Mutating a nanobody against a PEGA domain-containing protein

The target is a PEGA domain-containing protein from a marine sediment metagenome: MPVTTTKIVPFLEKAELSVNTTPVKGDVAIDGKRWGKAPLLGQFAAGSYEISFGAVEGYDSPGPERVTLRAGVLIGVTAEYKGAEERRLRVRYA

The starting nanobody, numbered sequentially along its chain: QVQLQESGGGLVQAGGSLRLSCAASGSISSNDLMGWYRQAPGKQRELVAVIQGGDAMYADSVKGRFTISRDNAKNTVYLQMDSLRPEDTAVYYCNAHKNRGYEEAYWGQGTQVTVSS

Modelled complex:
């Protein structure tokens, strides 16, 4: 189950959030609570949420980001992990 | 500025197959979300499948029967529907969302799928 509220809001449709990561699949947390491993799709009460990403060996995690979810709207987030090997630059001179 | 055009709907007997196509005009990247929703008479529109960053996700009701795929070179997303059941009868809508785009999604006009028993 995605992170949900326990409140019932009879007049509001829920918002949808789809989160993926590339090139590797990381754990995703919403407001500090683990949601699962990407890719993930779930429904949320409308509101503002912080998305954060768990560590994957050999990669630098994307930084957290805040999203505002609105009823009836799907927000898609694809976040990029950068390989640690990409940070070891070789000096290149032509 | 993205326009979506569905095709491939029709009438099919239960147990049969259909392949839906959705051609996008405009700029859509592999990290953008494309997908299919459906709406049966008297019901709310529901998610069927999405493809995002090369990965597919499915509603539980269609897992194992439907396959979403994307041809990025043609800006086209497909929905292969196998083992169709009468309860799959609906208007199927293609949609697209820009990555991190907060604006409303882009929607096609819909294509009717009717599964007879």
């Amino acid at each position: 189950m995605p992170v949900t509220t326990t409140k019932i809001v009879p007049f509001l449709e829920k918002a949808e959030l789809s989160v993926n990561t590339t090139p590797v699949k990381g754990d995703v947390a919403i407001d500090g609570k683990r949601w699962g491993k990407a890719p993930l799709l779930g429904q949320f009460a409308a509101g503002s949420y912080e998305i954060s990403f768990g560590a994957v060996e050999g990669y630098d995690s994307p930084g957290p980001e805040r999203v505002t979810l609105r009823a009836g709207v799907l927000i898609g987030v694809t976040a990029e992990y950068k390989g640690a090997e990409e940070r070891r630059l070789r000096v290149r001179y032509a | 500025q993205v326009q979506l055009q569905e095709s491939g709907g029709g009438l099919v007997q239960a147990g049969g197959s259909l392949r839906l196509s959705c051609a996008a005009s405009g700029s859509i990247s592999s990290n953008d979300l494309m997908g299919w929703y459906r709406q049966a008479p008297g019901k709310q529109r529901e998610l069927v499948a999405v493809i995002q960053g090369g990965d597919a996700m499915y509603a539980d009701s269609v897992k194992g029967r439907f396959t979403i795929s994307r041809d990025n070179a043609k800006n086209t997303v497909y929905l292969q529907m196998d083992s169709l059941r009468p309860e799959d009868t609906a208007v199927y809508y293609c949609n697209a969302h820009k990555n991190r785009g907060y604006e409303e999604a882009y929607w096609g006009q819909g294509t009717q799928v009717t599964v007879s028993s």

Every structure and binding outcome here comes from computation, and none has been measured.

Can you tell me whether G53I/Y102L damages the interface? In the binder, Gly53 of CDR2 grazes the target's Asn20, while Tyr102 of CDR3 packs against the target's Thr68 and Ile75 and hydrogen-bonds to the Thr68 backbone.

Yes, binding is predicted to suffer, so the starting nanobody remains the working design. Ile53 reaches the target's Thr78, but Leu102 finds no lasting partner and the binder's Arg100 leaves the target's Val77. These CDR3 losses may outweigh the new contact.

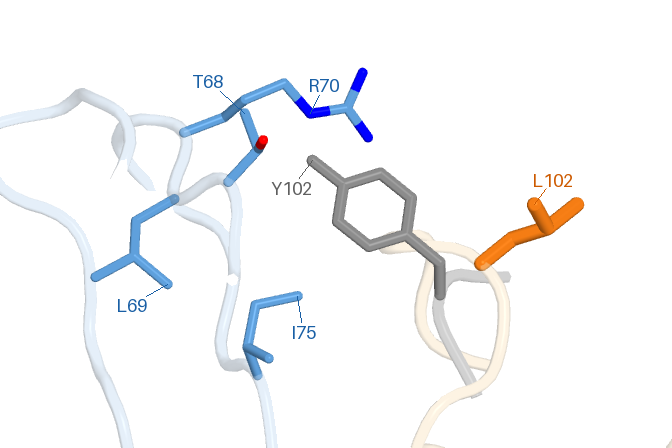
Y102L beside the target's Thr68, Arg70 and Ile75, with the old side chain gray, the new one orange and target residues blue. Here and below, any dashes link polar atoms that lie close in one sampled model; only those that persist from model to model count as bonds in the text.

Does Q52H/G53L/H97L weaken the interaction? The binder's Gln52 hydrogen-bonds to the target's Ser18, Asn20, Val77 and Thr78, and Gly53 skims Asn20. Its His97, in CDR3, rests on the target's Leu74 and bonds to that backbone.

No, the predicted interaction tightens greatly, and this becomes the working design. His52 keeps the bonds to Ser18, Asn20 and Thr78 and adds packing against the target's Val19 and Gly76. Leu53 covers the target's Asn20, Thr22 and Thr78, while Leu97 stays on Leu74. Fuller coverage of these strands probably helps, though no single mutation can be credited.

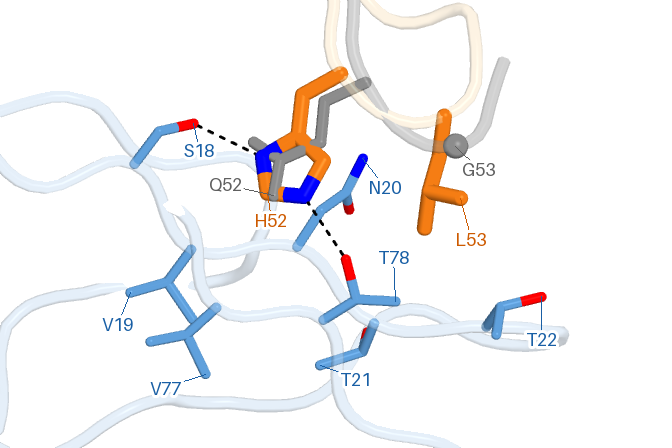
Q52H and G53L with the target's Ser18, Asn20, Thr22 and Thr78.

If we make L53F/R100Y/Y102T, do we lose affinity? The binder's Leu53 lies on the target's Asn20, Thr22 and Thr78. Its Arg100 forms a salt bridge with the target's Glu65 and a backbone bond with Gly76, and Tyr102 now only brushes the target.

Yes, predicted affinity falls. The pose shifts, Phe53 loses Asn20, and Thr102 has no steady contact. Tyr100 settles on the target's Gly76, Val77 and Thr78, but a neutral ring cannot replace the charge pair, which may explain the drop.

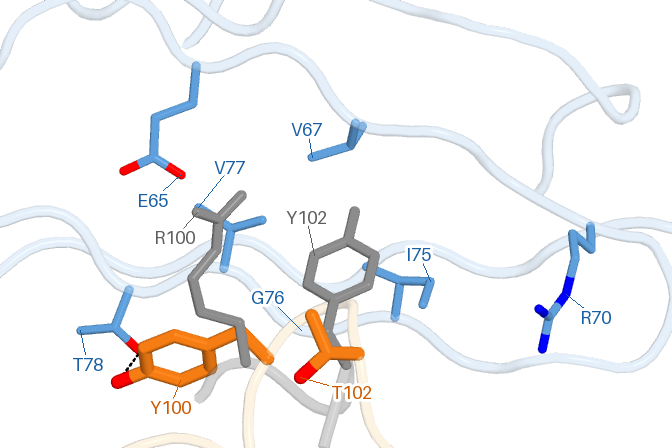
R100Y and Y102T near the target's Glu65, Gly76, Val77 and Thr78.

I'm worried D55T/R100K/Y102Q might wreck binding. Should I be? The binder's Asp55, in CDR2, pairs with the target's Lys25, bonds to Asn20 and touches Pro39. Its Arg100 pairs with the target's Glu65, and Tyr102 is marginal.

Yes, binding is predicted to worsen sharply. Thr55 keeps only Pro39, and Lys100, though still positive, holds nothing steadily. Gln102 reaches the target's Arg66 and Val67, apparently too little to offset the lost salt bridges.

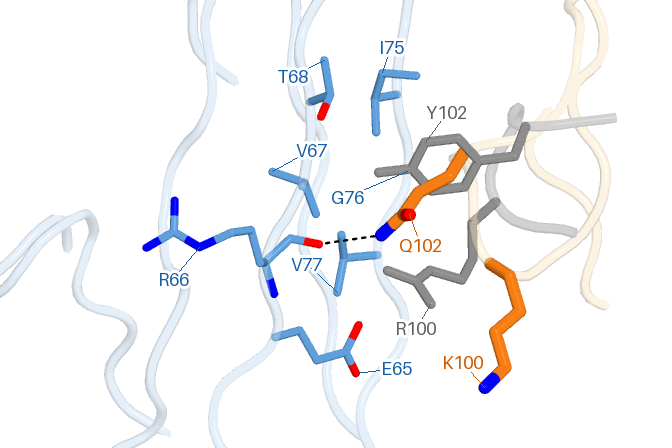
R100K and Y102Q near the target's Glu65, Arg66 and Val67.

Would L33M/Y58Q/L97F damage the interface? The binder's Leu33, in CDR1, touches the target's Ser18 and Leu74. Its Leu97 also meets Leu74, and Tyr58 grazes the target's Leu41.

No, predicted binding holds, and the working design is unchanged. Met33 and Phe97 both cover Leu74, Met33 trades Ser18 for the target's Gly76, and Gln58 stays peripheral. This patch seems to accept different hydrophobic shapes.

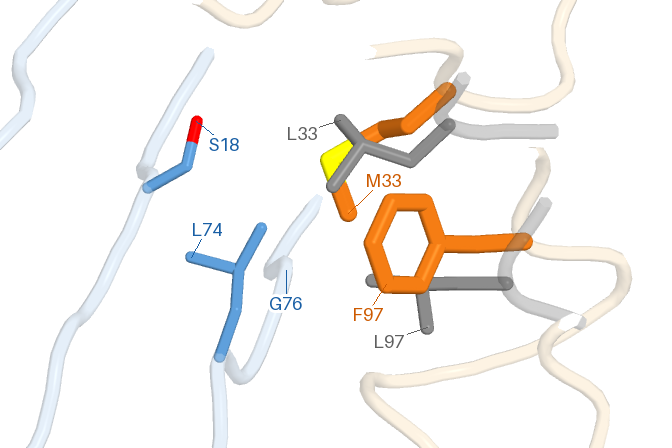
L33M and L97F with the target's Ser18, Leu74 and Gly76.

Does N31S/Y102P weaken the interaction? The binder's Asn31, in CDR1, has no steady partner, and Tyr102 just brushes the target's Thr68, Arg70 and Ile75.

No, the modelled interaction is essentially unaffected, and neither mutation is kept. Neither new residue engages the target, suggesting that these positions contribute little in this pose.

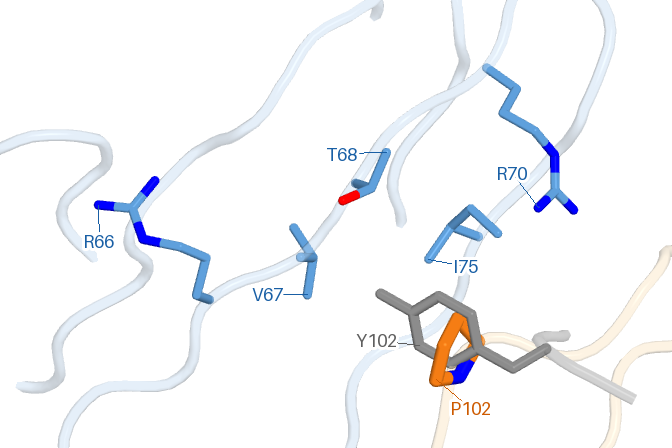
Y102P near the target's Thr68, Arg70 and Ile75.

If we make H52R/D55V/Y58W, do we lose affinity? The binder's His52 bonds to the target's Ser18, Asn20 and Thr78, Asp55 holds the target's Asn20 and Lys25, and Tyr58 skims its Leu41.

Yes, predicted affinity falls steeply, and no reliable binding arrangement emerges. Arginine may be too long for the histidine's site, and valine cannot pair with lysine, but there are no dependable contacts to confirm either idea.

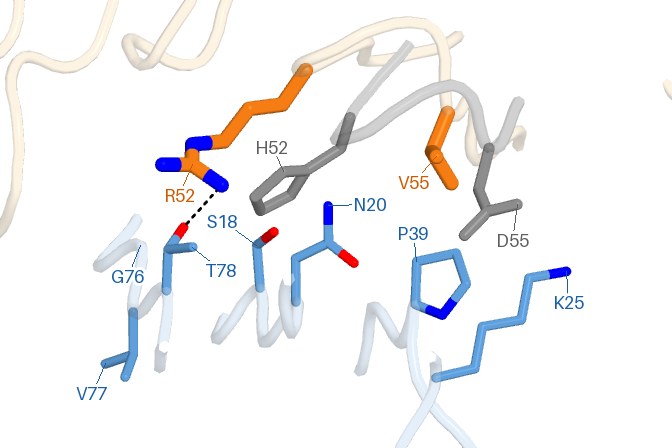
H52R and D55V with the target's Ser18, Asn20, Lys25 and Thr78.

Should I worry about M57Y/G101D/Y102D? The binder's Met57, in CDR2, spans the target's Pro39, Leu40 and Leu41, while Gly101 and Tyr102 lightly touch the area around the target's Ile75.

Yes, binding is predicted to be much worse. Tyr57 retains only Leu41, and neither aspartate gains a firm partner. A rigid ring may follow this patch less well than flexible methionine, and negative charges may sit poorly near a hydrophobic strand.

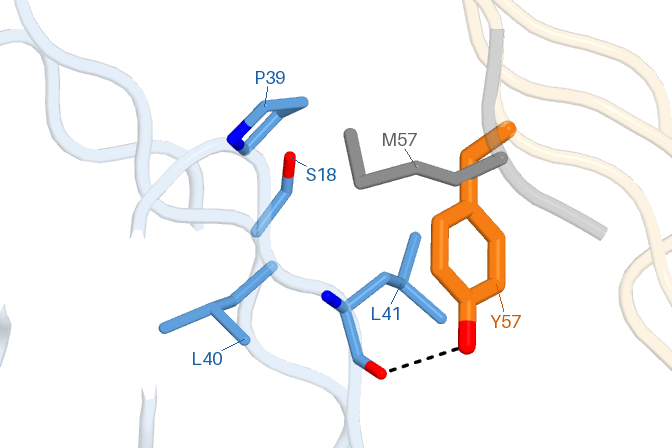
M57Y with the target's Pro39, Leu40 and Leu41.

Can you tell me whether L33M/Y58L/Y102F damages the interface? The binder's Leu33 rests on the target's Ser18 and Leu74, while Tyr58 and Tyr102 make only glancing contact.

Yes, predicted binding suffers badly. Met33 keeps both partners, Phe102 meets the target's Ile75, and Leu58 loses touch. The binder's Val50 also leaves the target's Leu41, but these modest changes do not explain so large a drop.

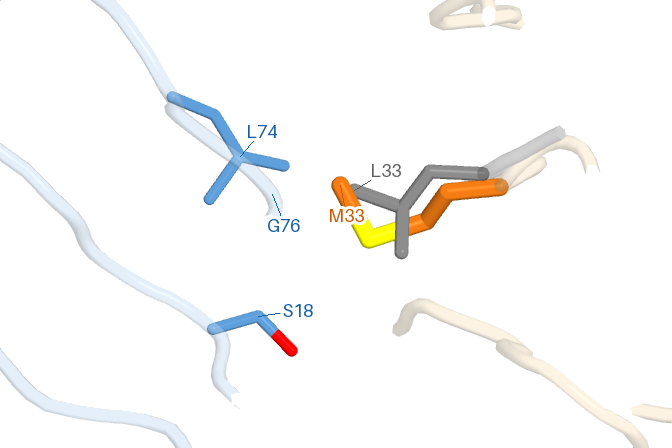
L33M with the target's Ser18, Leu74 and Gly76.

Does R100N/Y102F weaken the interaction? The binder's Arg100 holds the target's Glu65 and Gly76, and Tyr102 sits at the fringe near the target's Ile75.

Yes, it weakens the predicted interaction. Asn100 touches Gly76 and bonds to the target's Thr78, while Phe102 has no stable contact. Like tyrosine and lysine, asparagine misses Glu65, suggesting that arginine's reach and charge both matter.

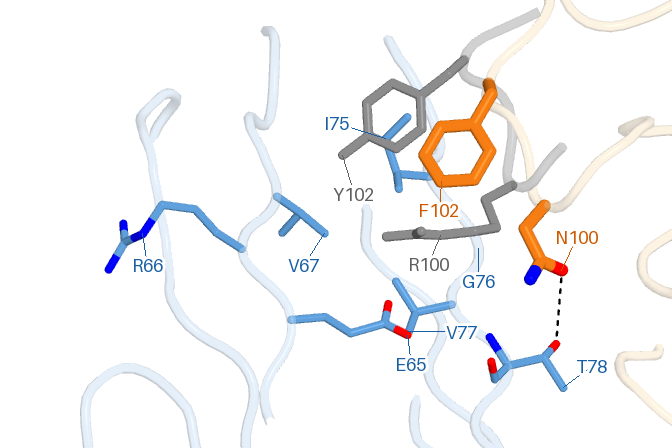
R100N and Y102F near the target's Glu65, Gly76 and Thr78.

If we make L33T/H52Y/L97F, do we lose affinity? The binder's Leu33 and Leu97 share the target's Leu74, and His52 sits against the target's Ser18, Val19, Asn20, Gly76 and Thr78.

Yes, predicted affinity drops heavily, with no trustworthy pose. Phe97 was tolerated earlier, so suspicion falls on the others: tyrosine may overfill the histidine's site, and threonine offers less hydrophobic cover than leucine.

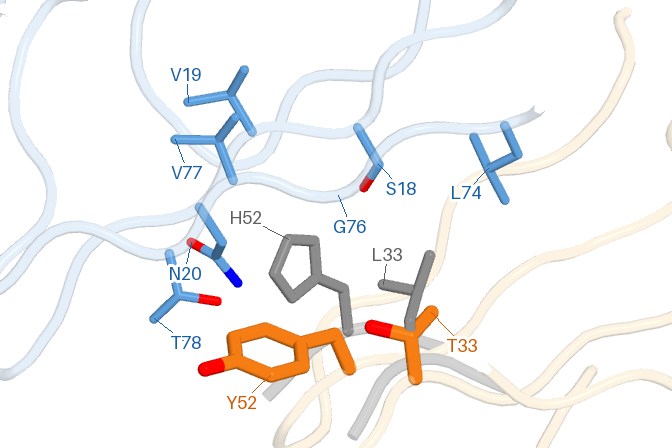
H52Y and L33T, laid onto the working design's pose, with the target's Ser18, Asn20, Leu74 and Thr78.

I'm worried L97Q/G101N might wreck binding. Should I be? The binder's Leu97 packs against the target's Leu74, and Gly101 grazes the target's Leu74 and Ile75.

No, the prediction leaves binding about where it was, and the working design stays. Gln97 lies against Leu74 and Ile75, while Asn101 makes no lasting contact. Position 97 apparently need not be hydrophobic.

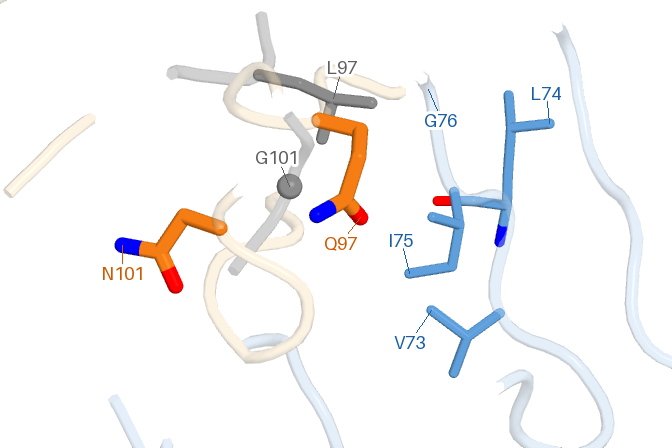
L97Q and G101N beside the target's Leu74, Ile75 and Gly76.

Would N31S/L97Q damage the interface? The binder's Asn31 has no firm contact, and Leu97 leans on the target's Leu74.

No, binding is predicted to benefit, and this becomes the working design. Ser31 stays unengaged, but Gln97 hydrogen-bonds to the backbone of the target's Leu74 and Gly76, which a leucine side chain cannot do. The binder's Arg100 also bonds to the target's Thr78 backbone. These bonds may explain the gain, though each mutation appeared earlier in a design that did not improve.

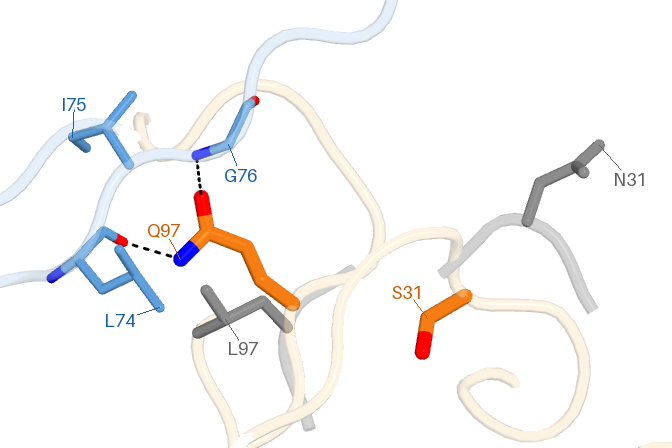
L97Q and N31S with the target's Leu74, Ile75 and Gly76.

Does H52Q/G101D/Y102T weaken the interaction? The binder's His52 bonds and packs around the target's Ser18, Asn20 and Thr78, and Gly101 skims the target's Ile75 and Gly76. Its Tyr102 now touches the target's Val67 and bonds to Thr68.

Yes, the modelled interaction weakens greatly. Gln52 keeps the hydrogen bonds but loses packing on the target's Ser18, Val19 and Gly76. Asp101 has no partner, Thr102 holds only Ile75, and the binder's Gln97 loses its Gly76 bond. The histidine ring may matter for its shape, though the other mutations could share the blame.

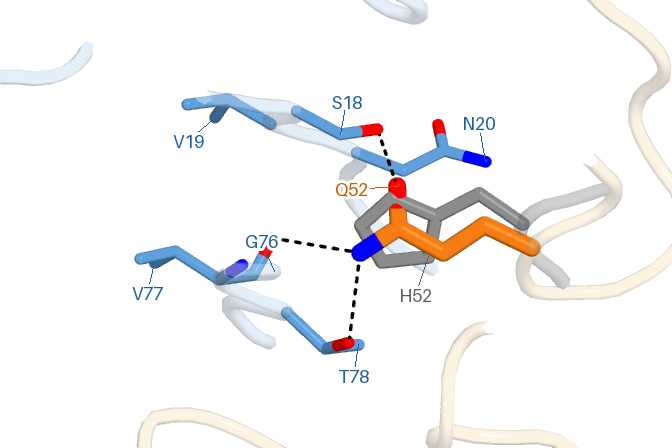
H52Q with the target's Ser18, Val19, Asn20, Gly76 and Thr78.

If we make D32Y/N99P/Y102P, do we lose affinity? The binder's Asp32, in CDR1, bonds to the target's Thr78, Asn99 has no steady partner, and Tyr102 holds the target's Val67 and Thr68.

No, we gain predicted affinity, and this is the new working design. Tyr32 makes no stable contact, Pro99 grazes the target's Gly76 and Thr78, and Pro102 packs against its Val73 and Ile75. The binder's Arg100 gains a bond to the target's Arg66 backbone, while Gln97 loses its bond to Gly76. The prolines may stiffen CDR3 in a suitable shape, though their effect is not isolated.

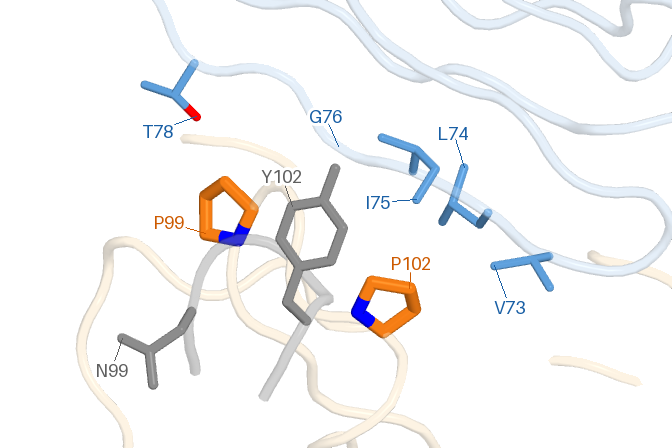
Y102P and N99P, with the old binder laid onto the new pose, near the target's Val73, Ile75, Gly76 and Thr78.

Should I worry about V50W/H52Y/M57Y? In the binder's CDR2, Val50 touches the target's Leu41, Met57 covers its Pro39, Leu40 and Leu41, and His52 nestles among its Ser18, Asn20 and Thr78.

Yes, binding is predicted to worsen severely, and no credible pose is found. These larger aromatic side chains probably crowd a surface that is already closely fitted.

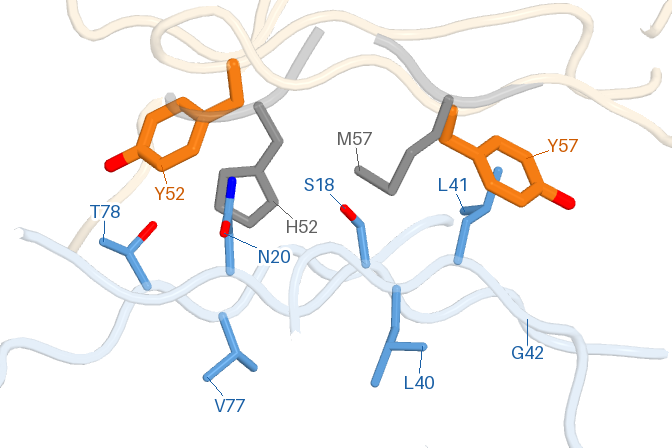
H52Y and M57Y, laid onto the working design's pose, with the target's Ser18, Asn20, Leu40 and Leu41.

Can you tell me whether G54S/G101T/E104D damages the interface? None of the binder's Gly54, Gly101 and Glu104 steadily touches the target.

No, binding is expected to hold, and the working design stays. The replacements make no steady contact either, which probably explains their small effect. The backbone bond to the target's Gly76 passes from the binder's Arg100 to Pro99.

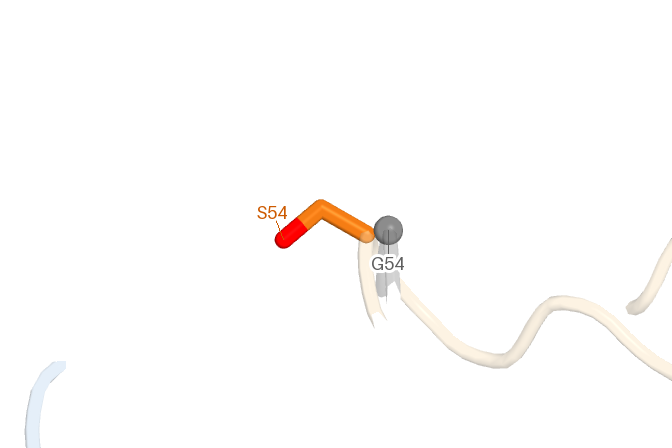
G54S, with no target residue close enough to be drawn.

Does L33D/D55H weaken the interaction? The binder's Leu33 now rests on the target's Gly76, and Asp55 engages the target's Asn20, Lys25 and Pro39.

Yes, the predicted interaction is far weaker, with no dependable pose. Aspartate at 33 would put a charge where a hydrophobic side chain packed, and histidine at 55 removes the negative partner for Lys25. Either could be responsible.

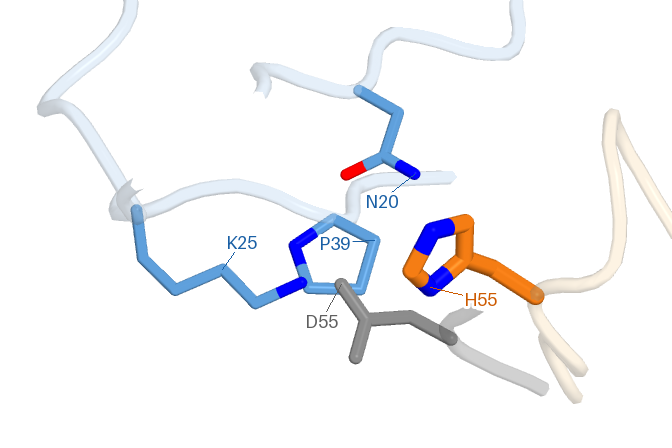
D55H with the target's Asn20, Lys25 and Pro39.

The best design overall carries N31S/D32Y/Q52H/G53L/H97Q/N99P/Y102P. It has a confidently modelled interface and is predicted to bind far better than the start: QVQLQESGGGLVQAGGSLRLSCAASGSISSSYLMGWYRQAPGKQRELVAVIHLGDAMYADSVKGRFTISRDNAKNTVYLQMDSLRPEDTAVYYCNAQKPRGPEEAYWGQGTQVTVSS

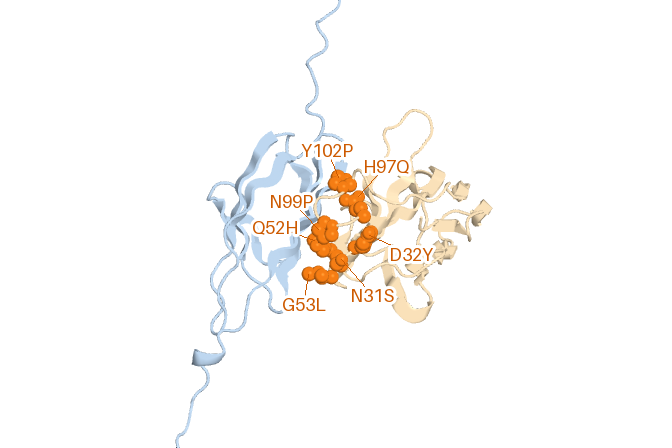
The final complex, with the target pale blue, the binder pale orange and side chains that differ from the start as orange spheres.

What does this target want from a binder? The predictions favor a closely fitted CDR2. Histidine at 52 combines hydrogen bonds with packing around the target's Ser18, Asn20 and Thr78, and leucine at 53 covers the neighboring surface. Aspartate at 55 pairs with the target's Lys25. Flexible methionine at 57 spreads over the target's Pro39, Leu40 and Leu41, with the binder's Leu47 and Val50 also packing against Leu41.

In CDR3, they favor glutamine at 97 to bond to the target's Leu74 backbone, arginine at 100 to reach its Glu65, and proline at 102 against its Val73 and Ile75, accompanied by proline at 99. The binder's unchanged Glu103 adds a salt bridge to the target's Arg70. In CDR1, position 33 appears to suit a hydrophobic side chain.

The predictions argue against replacing His52, Asp55 or Arg100, crowding 50 or 57 with aromatic rings, or placing aspartate at 33 or 101. All these mutations came in combinations, so the warnings are firmest where several different replacements fared poorly, at 52, 55 and 100.